Biochemist: The target is an FMN-binding protein from Parasutterella, possibly a single domain of it: MRKSLCAAALLCFAASASAAYKDGTYVGVGNGKGGRTKVSVVVKDGKISDVKILRHSDTDAIMAGPAAELPAAMVKNNTPDVADVGGATESSHGIKQAVKDALSKAQ

The starting minibinder is: MTLFEEFLRFLDEAPSLSREEFIRRKREFKRRFRAERGLSEKQATFVTVAGAFLDDDDQNPAPYREAIEKVLAQ

Structural biologist: All structures here are modeled, and their effects on binding are estimates untested by experiment.

Biochemist: Does binding get worse or better when we swap the binder's aspartate 56 to glutamate?

Structural biologist: Worse, the prediction says. Asp56 sits in a loop and forms salt bridges with the target's Arg36, Lys38 and Arg55. Glutamate keeps the charge but reaches farther, and the complex becomes uncertain, so length may matter here.

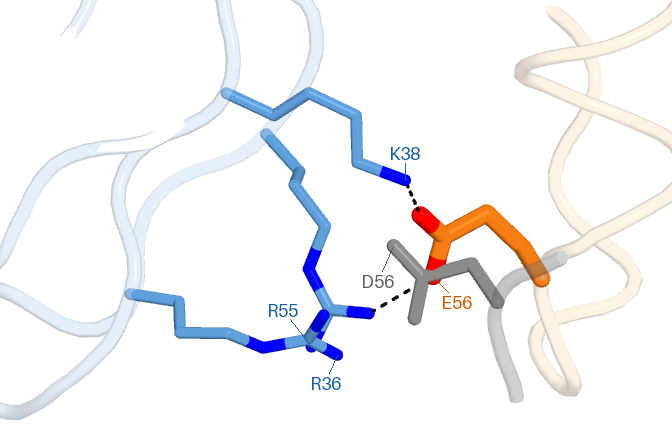
Aspartate 56 to glutamate, with the old side chain gray, the new one orange, and target residues Arg36, Lys38 and Arg55 blue. Here and below, any dashes link polar atoms that lie close in one sampled model; the text follows the consensus of the predictions, so the two can differ.

Biochemist: Good or bad for binding: alanine 50 to valine?

Structural biologist: Predicted to be very bad. The binder's Ala50, in helix 3, has no steady target contact, yet the variant cannot be placed reliably. A branched side chain might disturb the binder's own packing.

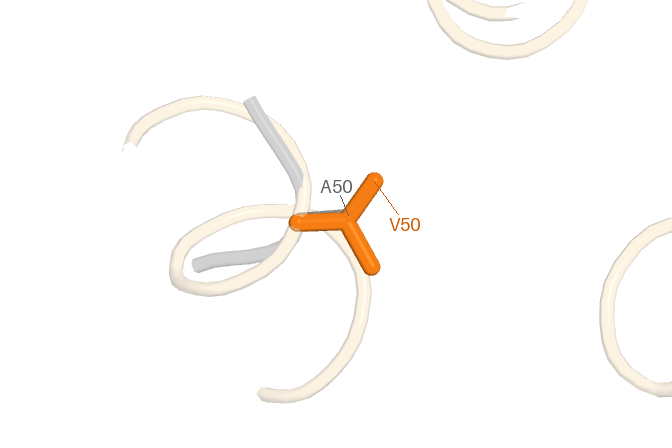
Alanine 50 to valine, with no target residue close enough to draw.

Biochemist: What happens to binding with lysine 70 to isoleucine?

Structural biologist: It is predicted to rise sharply. This helix 4 position trades a salt bridge with the target's Asp50 for packing against its Val42, and the binder's Val71 now meets target Thr25. Covering nonpolar surface may be worth more than an exposed charge pair. This variant becomes the baseline.

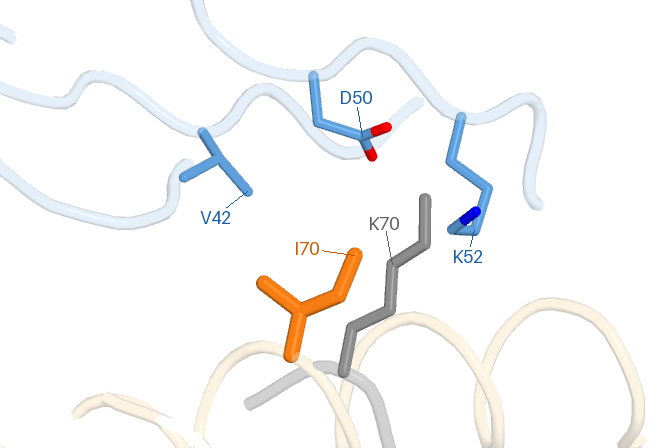
Lysine 70 to isoleucine, near target Val42, Asp50 and Lys52.

Biochemist: Is binding worse or better with alanine 52 to tryptophan plus tyrosine 64 to alanine?

Structural biologist: Much worse, by prediction. Ala52 in helix 3 lies against the target's Val27 and makes a backbone hydrogen bond to its Lys38, while Tyr64 in helix 4 rests on its Leu54. The variant has no convincing docking. Crowding at 52 or lost packing at 64 could be responsible.

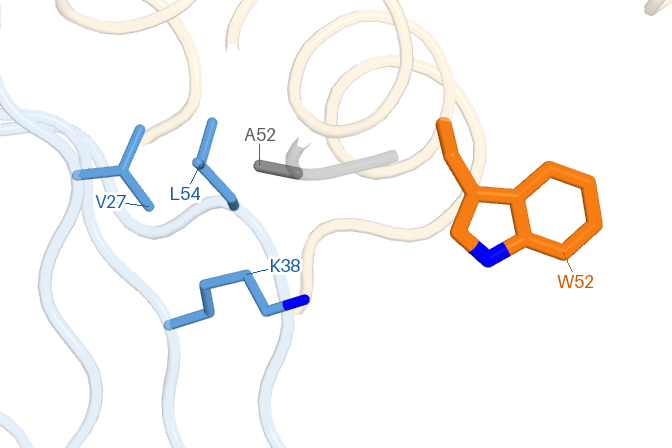
Alanine 52 to tryptophan, overlaid on the earlier pose, with target Val27, Lys38 and Leu54.

Biochemist: Is proline 63 to leucine good or bad?

Structural biologist: Very bad for predicted binding. Pro63 in helix 4 also leans on the target's Leu54, and with leucine the arrangement is unresolved. Both are nonpolar, so proline's compact shape or rigid backbone probably matters.

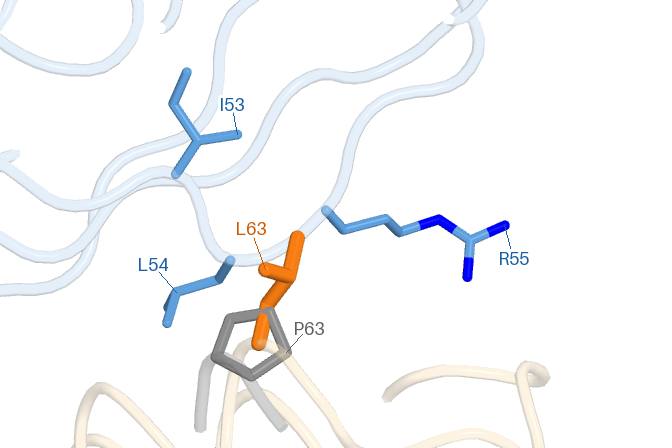
Proline 63 to leucine, near target Ile53, Leu54 and Arg55.

Biochemist: What does glutamate 66 to lysine do to binding?

Structural biologist: It is expected to fall steeply. Glu66 in helix 4 lies along the target's Lys52 and forms a salt bridge with it. The variant finds no dependable fit, plausibly because like charges now face each other.

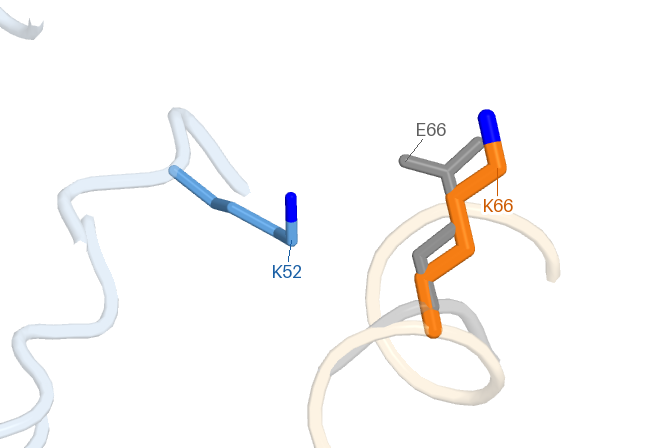
Glutamate 66 to lysine, beside target Lys52.

Biochemist: Worse or better with threonine 45 to aspartate and valine 47 to isoleucine?

Structural biologist: Much better, the prediction says. Both sit in helix 3. Thr45 only packs against the target's Thr25, whereas Asp45 also touches Gly24 and hydrogen-bonds to Thr25's side chain and backbone. Position 47 has no steady target contact either way. The binder's Glu66 loses its salt bridge, and its Ile70 leaves target Val42, now resting on Asp50 and Lys52. The hydrogen bonds may explain the gain, but neither swap is isolated. Both enter the baseline.

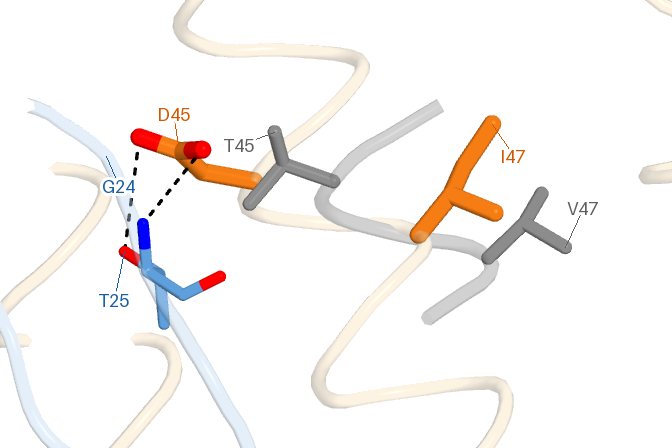
Threonine 45 to aspartate and valine 47 to isoleucine, with target Gly24 and Thr25.

Biochemist: Good or bad: tyrosine 64 to lysine with isoleucine 70 to leucine?

Structural biologist: Expected to be very bad. The variant removes the aromatic ring from the target's Leu54 and reshapes the side chain against its Asp50 and Lys52. No trustworthy complex emerges, and either swap could be the cause.

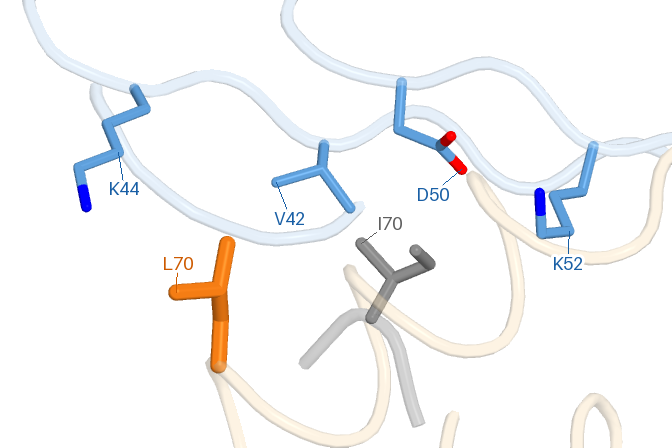
Isoleucine 70 to leucine, overlaid on the earlier pose, with target Val42, Lys44, Asp50 and Lys52.

Biochemist: What happens with methionine 1 to proline and serine 16 to arginine?

Structural biologist: Predicted binding drops a long way. Neither the binder's first residue nor Ser16 in helix 1 steadily touches the target, so contacts don't explain why the docking becomes uncertain.

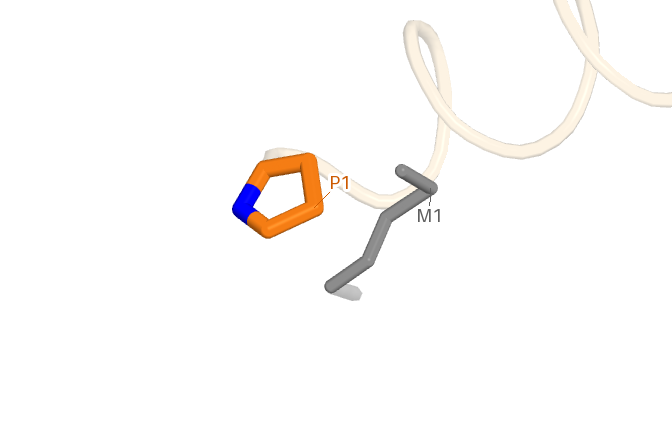
Methionine 1 to proline, overlaid on the earlier pose, with no target residue in range.

Biochemist: Does aspartate 58 to tryptophan with isoleucine 70 to lysine make binding worse or better?

Structural biologist: Far worse, as modeled. Asp58, in a loop, only grazes the target's Leu54 and Arg55, and the variant has no settled placement. Restoring Lys70 undoes an earlier gain, though tryptophan's bulk may contribute too.

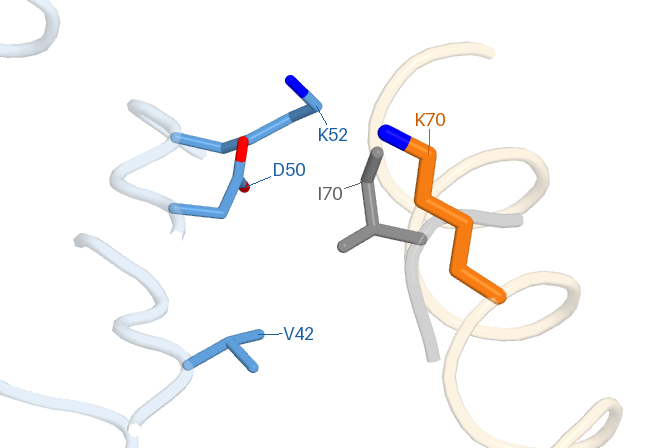
Isoleucine 70 to lysine, overlaid on the earlier pose, with target Val42, Asp50 and Lys52.

Biochemist: Are threonine 48 to leucine and alanine 67 to valine good or bad together?

Structural biologist: Very bad for expected binding. Thr48 in helix 3 brushes the target's Thr25, Tyr26 and Val27, and Ala67 in helix 4 skims its Ser40, Lys52 and Leu54. Enlarging both leaves the complex in doubt, perhaps because one or both lack room.

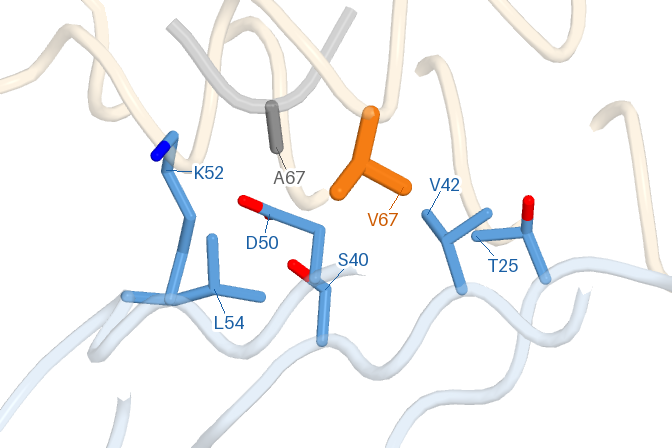
Alanine 67 to valine, overlaid on the earlier pose, with target residues including Ser40, Lys52 and Leu54.

Biochemist: What happens with methionine 1 to proline and alanine 44 to arginine?

Structural biologist: Predicted binding stays put, and so does the baseline. Neither position 1 nor position 44, in helix 3, engages the target before or after. Since Pro1 is tolerated here, Arg16 is the likelier cause of the earlier drop.

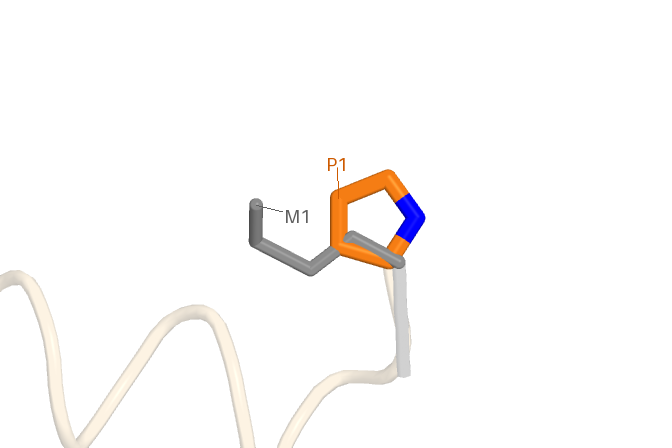
Methionine 1 to proline, with no target residue near enough to show.

Biochemist: Worse or better with aspartate 45 to glutamine and alanine 67 to aspartate?

Structural biologist: Much worse, by prediction. Gln45 still touches the target's Gly24 and bonds to its Thr25 backbone, but loses the other hydrogen bond and packing with Thr25. Asp67 hydrogen-bonds to target Ser40 and touches Lys52. The binder's Glu66 regains its salt bridge to Lys52 but stops packing there, and its Ile70 leaves target Asp50. A looser hold on Thr25 or a partly buried charge at 67 could outweigh the new bonds.

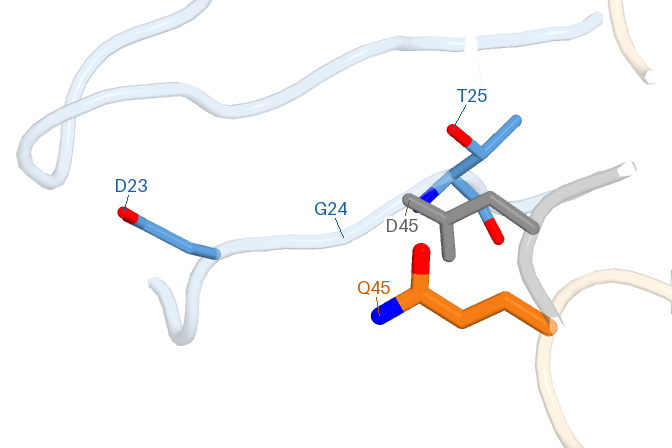
Aspartate 45 to glutamine, near target Asp23, Gly24 and Thr25.

Biochemist: Good or bad: alanine 44 to arginine alone?

Structural biologist: Neither, in the prediction. Even this long side chain makes no steady target contact, and the baseline keeps alanine.

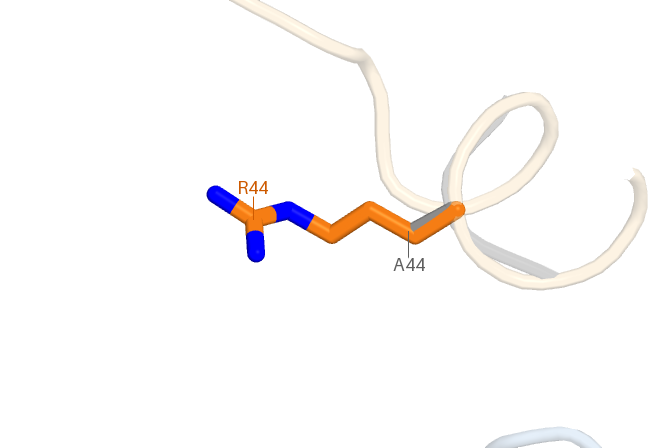
Alanine 44 to arginine, with no target residue in range.

Biochemist: What happens to binding with glycine 51 to arginine?

Structural biologist: It is expected to stay about level, so the swap isn't kept. Neither residue at this helix 3 position holds on to the target, and arginine presumably finds open space.

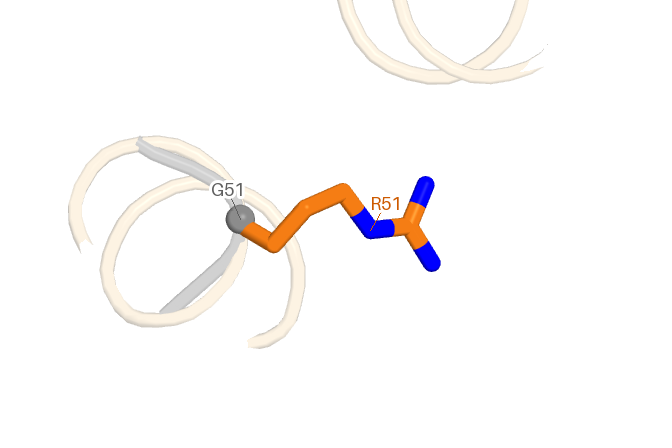
Glycine 51 to arginine, with no target residue close enough to draw.

Biochemist: Is tyrosine 64 to aspartate with isoleucine 70 to asparagine worse or better?

Structural biologist: Far worse, as computed. Short polar side chains replace those packed against the target's Leu54, Asp50 and Lys52, and no reliable fit remains. Lost nonpolar surface is a plausible reason, though I can't divide it between the swaps.

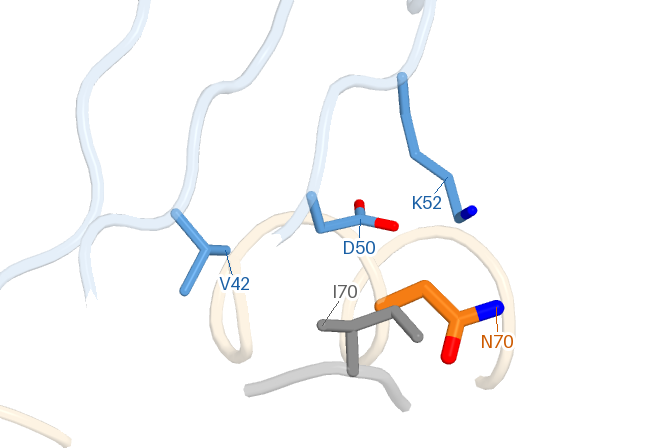
Isoleucine 70 to asparagine, overlaid on the earlier pose, with target Val42, Asp50 and Lys52.

Biochemist: Good or bad: alanine 14 to serine?

Structural biologist: Predicted to be very bad. Ala14 in helix 1 has no lasting target contact, yet serine makes the docking uncertain. The interface offers no explanation.

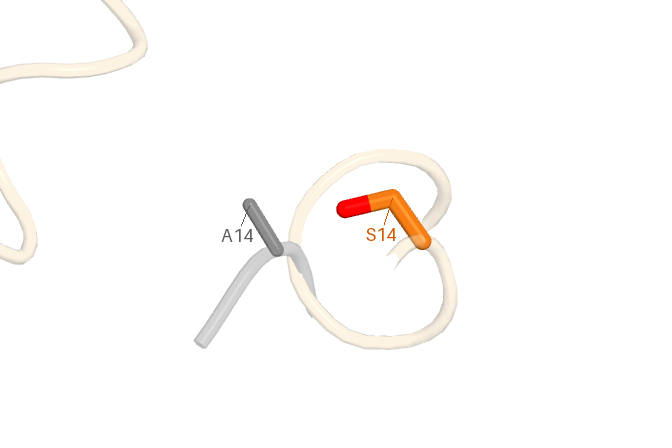
Alanine 14 to serine, overlaid on the earlier pose, with no target residue in range.

Biochemist: What happens with alanine 52 to glutamate and glutamate 66 to proline?

Structural biologist: Modeled binding falls sharply. Glu52 touches the target's Val27, Lys38 and Leu54, and replaces the backbone hydrogen bond to Lys38 with a salt bridge. Pro66 still meets target Lys52, and the binder's Ile70 regains target Val42. But the binder's Asp56 and Asp57 lose their salt bridges to Lys38 and Arg55, respectively. Glu52 may compete for Lys38, or proline may strain helix 4.

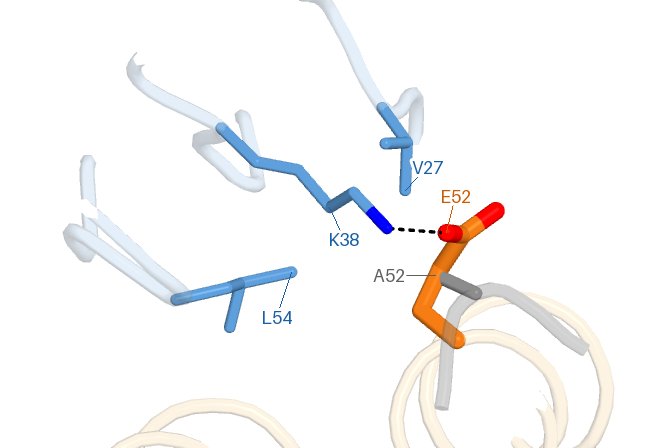
Alanine 52 to glutamate, near target Val27, Lys38 and Leu54.

Biochemist: Which design comes out best?

Structural biologist: The one carrying lysine 70 to isoleucine, threonine 45 to aspartate and valine 47 to isoleucine. Its interface is confidently modeled, and its predicted binding far exceeds the starting design's.

Its sequence is: MTLFEEFLRFLDEAPSLSREEFIRRKREFKRRFRAERGLSEKQADFITVAGAFLDDDDQNPAPYREAIEIVLAQ

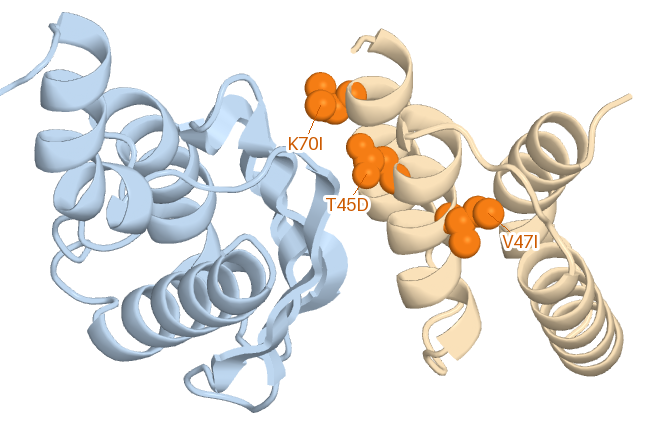
The final complex, with the target pale blue, the binder pale orange and the changed side chains as orange spheres.

Biochemist: What does this target want from a binder?

Structural biologist: The predictions favor nonpolar packing across its strands, with well-placed acidic groups around it. On helix 3, that means Asp45 hydrogen-bonding to target Thr25, and a small Ala52 against target Val27 with its backbone bonded to Lys38. In the loop, Asp56 pairs with target Lys38 and Arg55, and Asp57 with Arg55. On helix 4, compact Pro63 and aromatic Tyr64 cover target Leu54, Glu66 lies along Lys52, nonpolar Ile70 rests on Asp50 and Lys52, and Val71 meets Thr25.

They disfavor lengthening the binder's Asp56, leucine at 63, lysine at 66 or 70, valine at 50 and serine at 14. Enlarging 48, 52 or 67, or replacing Tyr64, also looks risky, though that evidence comes only from paired swaps. Extra contacts alone don't guarantee better predicted binding.